# Nanobody interactions with a GRAM domain-containing protein

The target was a GRAM domain-containing protein from Methanomicrobiales: MESLQEDEQIIVQDTGKSDFFGKGTLYLTTRRLVFEVGEGGLLSRSTETRIDQPVESISSFSAAGRRILVVHFEGNMEPSTLHIDNPEKWETAIRSVMVMSGGT

The starting nanobody, numbered sequentially along its chain, was: QVQLVESGGGLVQAGGSLRLSCAASGYISEKRVFGWFRQAPGKEREGVAAMGDDVSFTLYADSVKGRFTISRDKGKNTVYLQMDSLKPEDTATYYCAAQDVKNKPLKILQWGQGTQVTVSS

Co-folded model of the target and the binder:
């Protein structure tokens, strides 16, 4: 993953697959949802970021099967379809970050 | 509809503790995220802590991390905020809220009257 911001913490991470970008690692942080393709961990230079979206830009998200998370970002015509374990856990995590940041 | 009632606020000296309660009544959906919020005079309401029904996630604002603990009773519709090592900066009206996890607008369904916490130096 690209360098974390100073007050940013990783909430959930797991390996997965994007329909468009292929295999990678999905991260939800206290600020954003990030998908990196390639092998590596935090600060690895062997990976490339393909999704890097603030949580505020997520217009909808849902578990659409046992291993599918669908996420819509503001301004994007097409959803991001992510194959990931426990997509309901990701729904709960995303909602929790949204509640903390958008409770007004 | 769900109604949320906060209680447990009061006046406490710095370094003290309080435990807030948020009782939910009415219709309850299956999965929710619960949040505690606070608003000091002249400031915007800010998120303090959040947790999901399955308790696998808890989130805290940096300003309260290590001092506040969100929790709930299994099987009950009550969420708690344990506040330790209180500081005058924690003075605010505290609110709870709940939101369904699945694909709902980000609208917090109801805000209660809140419970006042005042921390004196």
């Amino acid at each position: 993953m690209e360098s974390l911001q100073e007050d940013e913490q990783i909430i959930v991470q797991d390996t997965g697959k994007s329909d468009f970008f292929g295999k990678g690692t999905l991260y939800l942080t206290t600020r954003r949802l990030v998908f990196e393709v390639g092998e590596g961990g935090l600060l690895s230079r062997s990976t490339e970021t393909r999704i890097d979206q603030p949580v505020e830009s997520i217009s909808s998200f849902s578990a659409a099967g046992r291993r599918i998370l669908v996420v819509h970002f503001e301004g994007n015509m097409e959803p991001s379809t992510l194959h990931i374990d426990n997509p309901e856990k990701w729904e709960t995590a995303i909602r929790s970050v949204m509640v903390m940041s958008g409770g007004t | 509809q769900v109604q949320l009632v906060e209680s447990g606020g009061g006046l406490v000296q710095a370094g003290g503790s309080l435990r807030l309660s948020c009782a939910a009544s009415g219709y309850i959906s299956e999965k929710r995220v619960f949040g505690w919020f606070r608003q000091a005079p002249g400031k915007e309401r800010e998120g303090v802590a959040a947790m999901g029904d399955d308790v696998s996630f808890t989130l805290y604002a940096d300003s309260v991390k290590g001092r506040f603990t969100i929790s709930r009773d299994k099987g009950k519709n009550t969420v708690y905020l344990q506040m330790d090592s209180l500081k005058p900066e924690d003075t605010a009206t505290y609110y709870c809220a709940a939101q369904d996890v699945k694909n709902k607008p980000l609208k917090i369904l109801q805000w209660g009257q809140g419970t006042q916490v005042t921390v004196s130096s």

All structures and binding changes were computed predictions, not laboratory measurements.

## CDR2 and CDR3 along the target helix

The first design combined Phe57→Tyr + Leu59→Phe + Val101→Thr. Binder Phe57 had touched target Val12, Lys89, Thr92 and Ala93; Leu59, target Ile11, Ser96, Val97 and Met100; and Val101, target Glu91, Thr92 and Arg95. Predicted affinity fell far below that of the template, meaning the best design so far, which only an improvement replaced. The binder could not be reliably placed, and no individual edit could be blamed.

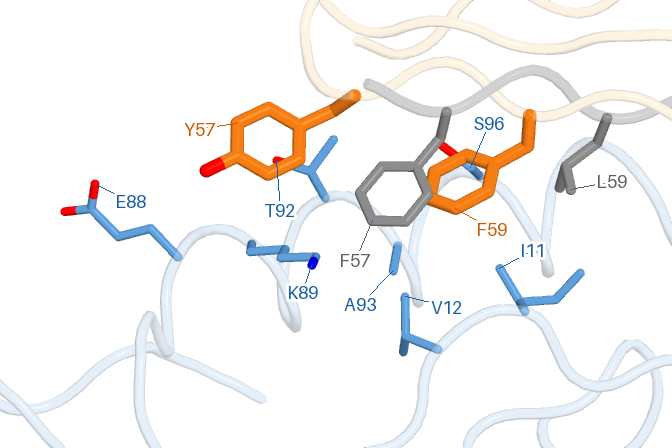
Phe57→Tyr + Leu59→Phe, with old side chains gray, new ones orange, and target residues, including Ile11, Lys89 and Ser96, blue. These views use one predicted model apiece and draw its polar contacts as dashes; the text counts only contacts that most of the models share.

Lys104→Ser altered a CDR3 residue whose backbone hydrogen-bonded to target Arg95. With this edit, the binder was predicted to be a looser partner. Its placement was uncertain, and a backbone bond alone did not explain why the side chain mattered.

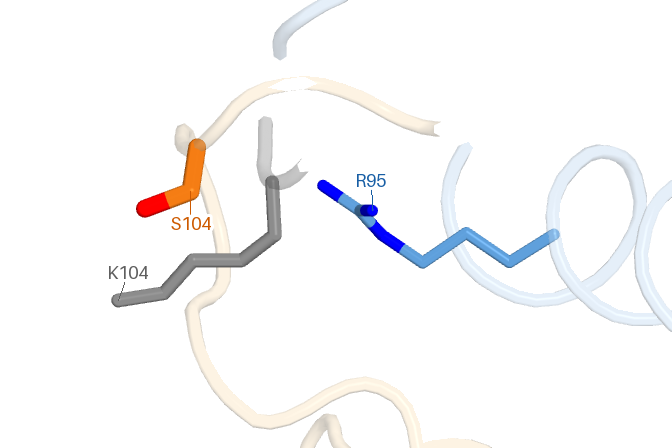
Lys104→Ser beside target Arg95.

Gln99→Tyr replaced a CDR3 side chain lying against target Arg95. Relative to the template, it seemed to disfavor the modelled complex. No dependable arrangement emerged; a rigid ring may have fitted less well than flexible glutamine.

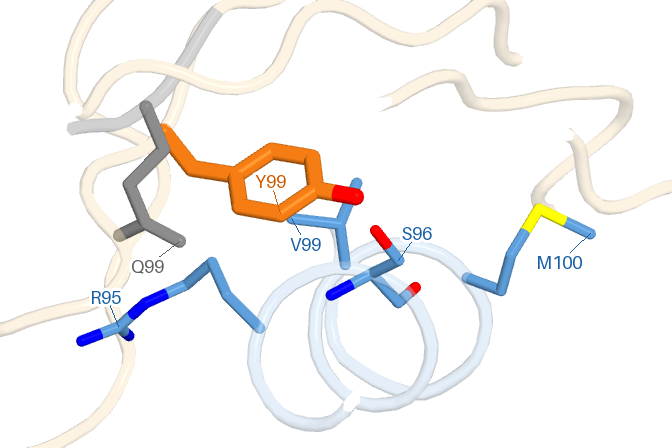
Gln99→Tyr, overlaid on the template's pose, near target Arg95 and Val99.

Val101→Tyr changed the CDR3 valine that rested on target Glu91 and Thr92 and bonded to Arg95 through its backbone. It produced looser predicted binding. The new contacts were unresolved, but tyrosine was plausibly too bulky so close to the helix.

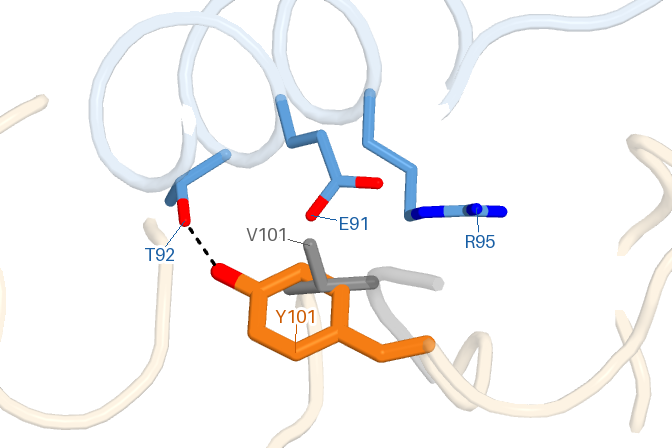
Val101→Tyr with target Glu91, Thr92 and Arg95.

## The surface around target Ser96 and Val99

Val33→Ile added a carbon to a CDR1 side chain nestled against target Arg95, Ser96 and Val99. Through this edit, predicted affinity dropped sharply. No trustworthy pose remained, suggesting that valine already filled the available space.

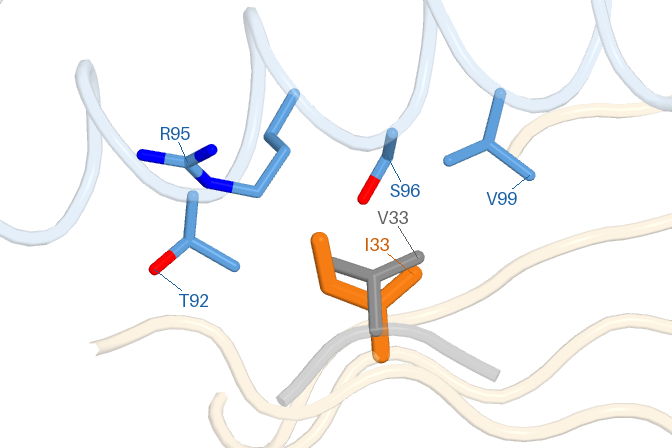
Val33→Ile facing target Arg95, Ser96 and Val99.

Ala50→Thr enlarged a CDR2 residue touching target Met100. With threonine installed, the binder was predicted to be an essentially unchanged partner, and the template stayed. Threonine also reached target Val99, although the cost of burying its hydroxyl may have cancelled that gain.

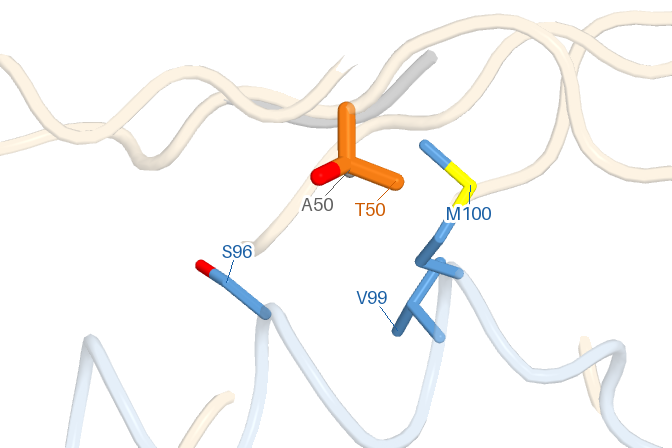
Ala50→Thr near target Ser96, Val99 and Met100.

Leu59→Tyr replaced the CDR2 leucine seated among target Ile11, Ser96, Val97 and Met100. Against the template, it appeared to disfavor the modelled complex strongly. The binder's position became uncertain, perhaps because this largely nonpolar patch could not accommodate a long ring with a polar tip.

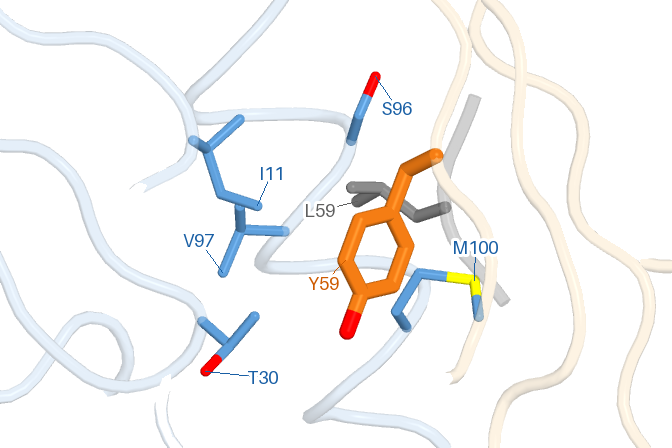
Leu59→Tyr among target Ile11, Val97 and Met100.

Ala50→Val revisited the alanine beside target Met100. It produced tighter predicted binding and entered the template. Valine contacted target Ser96, Val99 and Met100. Shaped like threonine but with a methyl replacing the hydroxyl, it probably filled the space without burying a polar group.

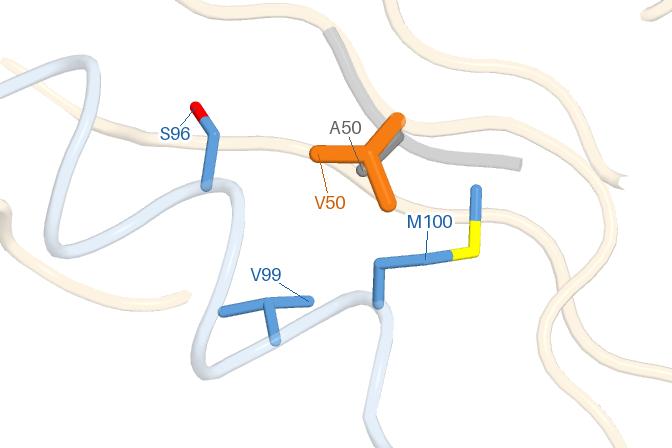
Ala50→Val near target Ser96, Val99 and Met100.

Gln99→Asn shortened a side chain that now lay against target Arg95 and Val99. With this edit, predicted affinity declined. Asparagine hydrogen-bonded to target Arg95 but no longer reached Val99. Binder Asp100 also lost its backbone bond to target Arg95, and Val101 its packing against target Glu91 and Thr92, suggesting that the shorter amide displaced the loop.

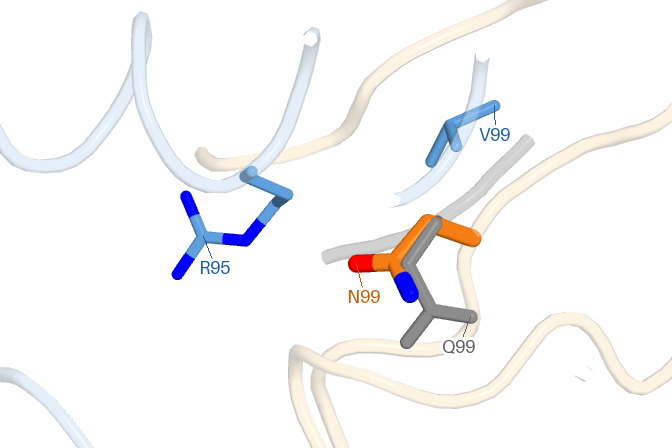
Gln99→Asn with target Arg95 and Val99.

Val50→Tyr + Leu59→Met + Asp100→Glu altered both binder residues covering target Met100 and one whose backbone bonded to target Arg95. So modified, the binder was expected to be a much looser partner. It lacked a reliable pose; crowding by tyrosine was plausible, but the edits were not separated.

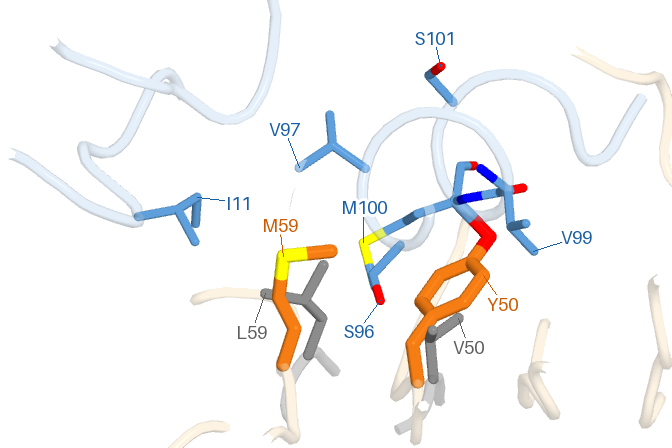
Val50→Tyr + Leu59→Met around target Ile11, Val99 and Met100.

Val33→Phe introduced a ring where valine met target Arg95, Ser96 and Val99. Relative to the template, predicted complex formation was heavily disfavored. As with isoleucine, no placement was convincing, again implying little spare room.

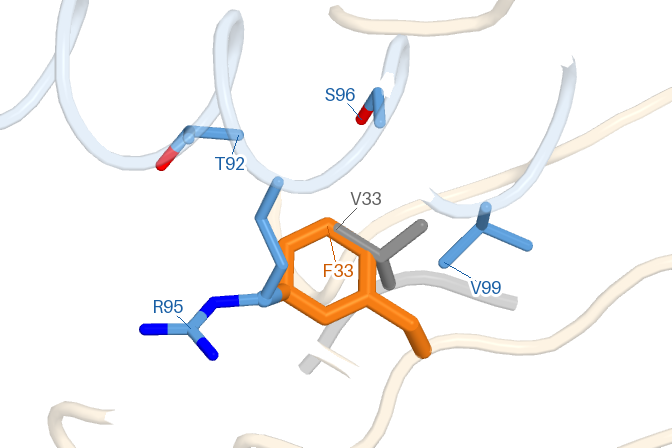
Val33→Phe facing target Arg95, Ser96 and Val99.

## The loops around target Thr92, Arg95 and Phe61

In Ser56→Glu + Asp100→Arg + Asn103→Asp, the original serine had no persistent target contact, while the other residues bonded to target Arg95 through their backbones. The combination gave tighter predicted binding and was carried forward. Those bonds persisted and binder Glu56 found no stable partner, so the contacts left the gain unexplained.

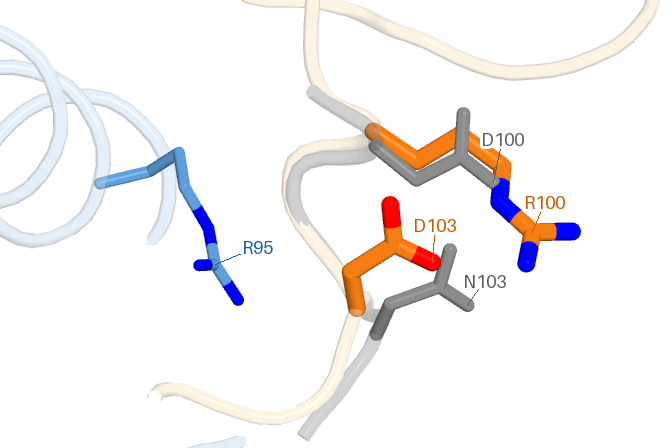
Asp100→Arg + Asn103→Asp around target Arg95.

Gly52→Ser added a side chain where CDR2 only grazed target Thr92 and Ser96. Through this edit, predicted affinity rose, and serine joined the template. Its own contacts stayed marginal, but binder Lys31 exchanged a salt bridge with target Glu88 for hydrogen bonding and packing with Thr92, while binder Glu56 formed a salt bridge with target Lys89. Serine, being less flexible than glycine, may have steadied the loop.

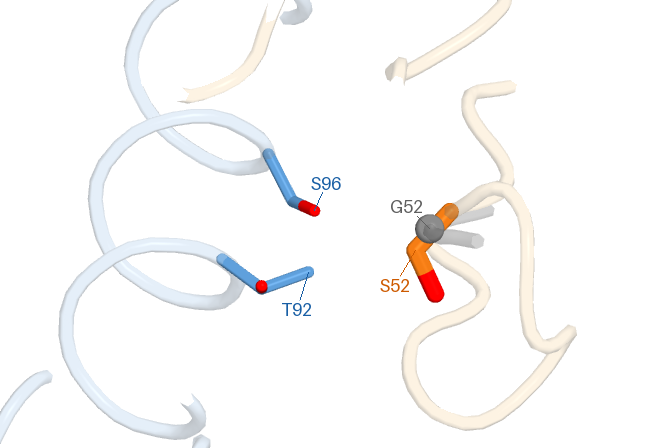
Gly52→Ser beside target Thr92 and Ser96.

Pro105→Val + Leu106→Arg + Ile108→Asp changed CDR3, where proline touched target Ile58, Ser59, Ser60, Phe61 and Met98 and the other residues had no lasting contacts. The resulting binder was predicted to be a tighter partner and became the template. Valine retained target Ser59, Phe61 and Met98, while the charged residues stayed unengaged. These contacts neither explained the improvement nor singled out an edit.

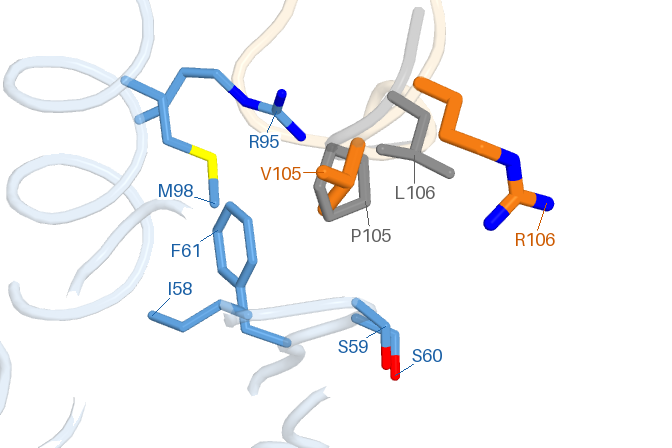
Pro105→Val + Leu106→Arg, shown with target Ser59, Phe61 and Met98.

Val101→His replaced the valine adjoining target Glu91, Thr92 and Arg95. Compared with the template, it seemed to disfavor the modelled complex greatly. Histidine held no stable contact. Although binder Val55 and Phe57 gained packing, Lys31 lost target Thr92 and Val33 lost target Ser96. As with tyrosine, a ring probably fitted poorly here.

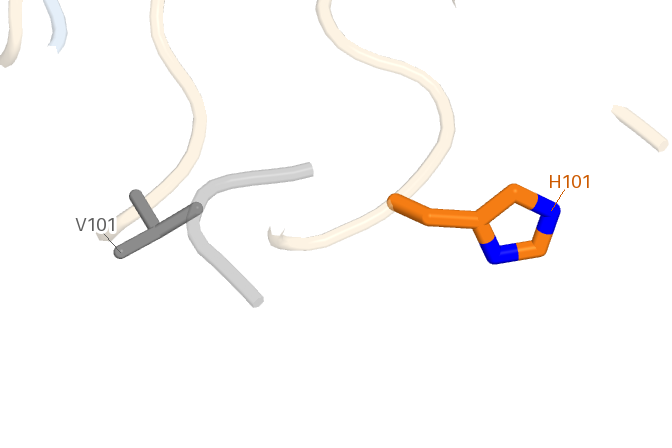
Val101→His, with the template overlaid on the new pose and no target residue near enough to draw.

Val33→Gln + Leu59→Ile + Arg100→Pro changed the valine against target Arg95, Ser96 and Val99, the leucine at the target's Ile11 patch, and a backbone partner of target Arg95. Together they produced far looser predicted binding. Glutamine hydrogen-bonded to target Ser96 but lost Val99, isoleucine kept leucine's partners, and proline scarcely reached target Arg95. Hydrogen bonds appeared at target Gln9 and Phe61, while binder Lys31 lost target Thr92 and Glu56 lost its salt bridge. The binder had apparently shifted, though the responsible edit was unclear.

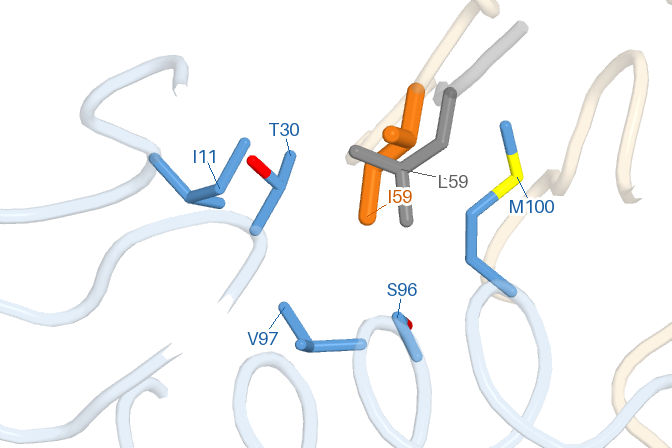
Leu59→Ile among target Ile11, Ser96, Val97 and Met100.

Ser52→Leu enlarged the serine that brushed target Thr92 and Ser96. With it, predicted affinity fell steeply. Leucine settled against target Thr92, apparently displacing binder Lys31, and binder Glu56 lost its packing with target Lys89.

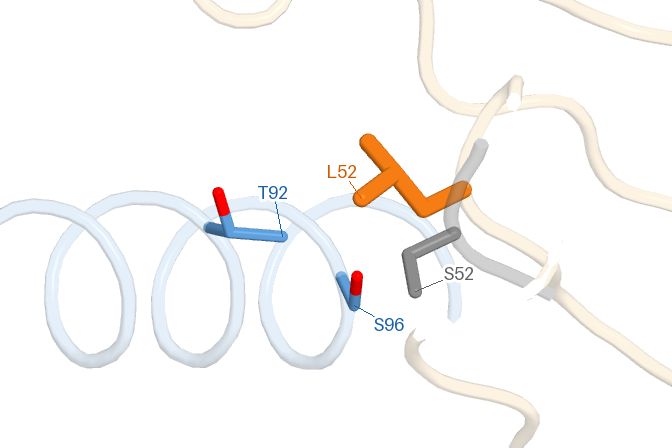
Ser52→Leu beside target Thr92 and Ser96.

Ser52→Trp placed an indole at the same light contact with target Thr92 and Ser96. Carrying it, the binder was predicted to be a looser partner. Tryptophan lay against target Thr92 and Arg95 and hydrogen-bonded to Ser96, but binder Lys31 lost target Thr92 and Val33 lost target Arg95. Its own contacts may have partly offset the crowding, making the loss smaller than with leucine.

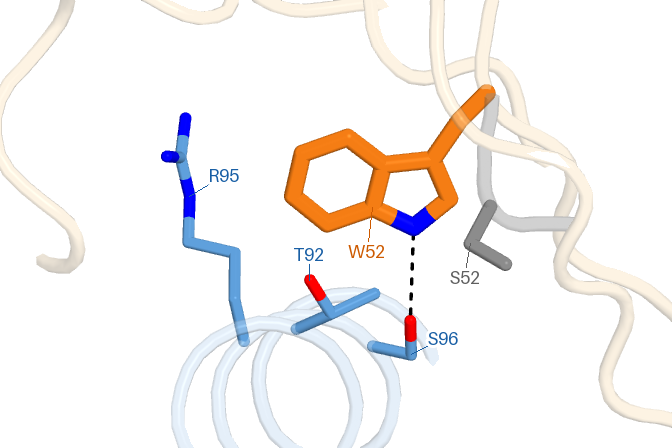
Ser52→Trp with target Thr92, Arg95 and Ser96.

## The interface as a whole

The best design carried Ala50→Val + Gly52→Ser + Ser56→Glu + Asp100→Arg + Asn103→Asp + Pro105→Val + Leu106→Arg + Ile108→Asp. Its interface was confidently modelled, and its predicted binding far exceeded that of the starting nanobody.

Its sequence was: QVQLVESGGGLVQAGGSLRLSCAASGYISEKRVFGWFRQAPGKEREGVAVMSDDVEFTLYADSVKGRFTISRDKGKNTVYLQMDSLKPEDTATYYCAAQRVKDKVRKDLQWGQGTQVTVSS

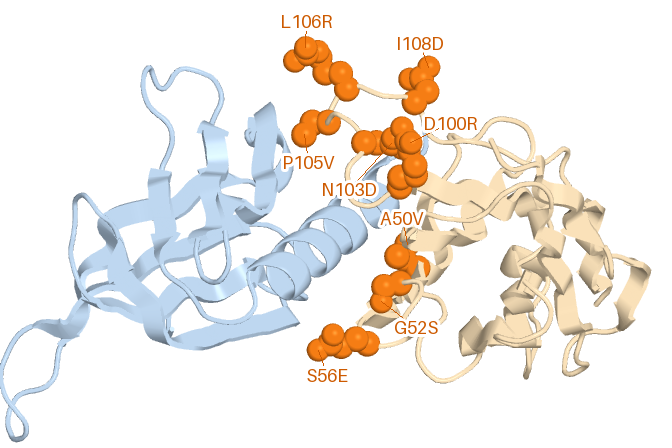
The final complex, with the target pale blue, the binder pale orange and the edited side chains as orange spheres.

The predictions favored compact nonpolar side chains against the target helix: valine at binder positions 33, 50 and 101, and leucine at 59. Binder Phe57 and Val105 extended this packing, although neither position was tested alone. Target Arg95 was held by the CDR3 backbone and binder Gln99, which outperformed asparagine and tyrosine; nearby, binder Lys104 was preferred to serine.

Serine was favored at binder position 52, where it left room for Lys31 to reach target Thr92. Complementary charges bordered the site, pairing binder Glu56 with target Lys89 and binder Lys102 with target Glu91, though their separate contributions were unknown.

The predictions argued against enlarging binder Val33, placing rings at 59, 99 or 101, and adding bulk at 52. A new hydrogen bond was generally a poor trade when neighboring contacts were lost with it.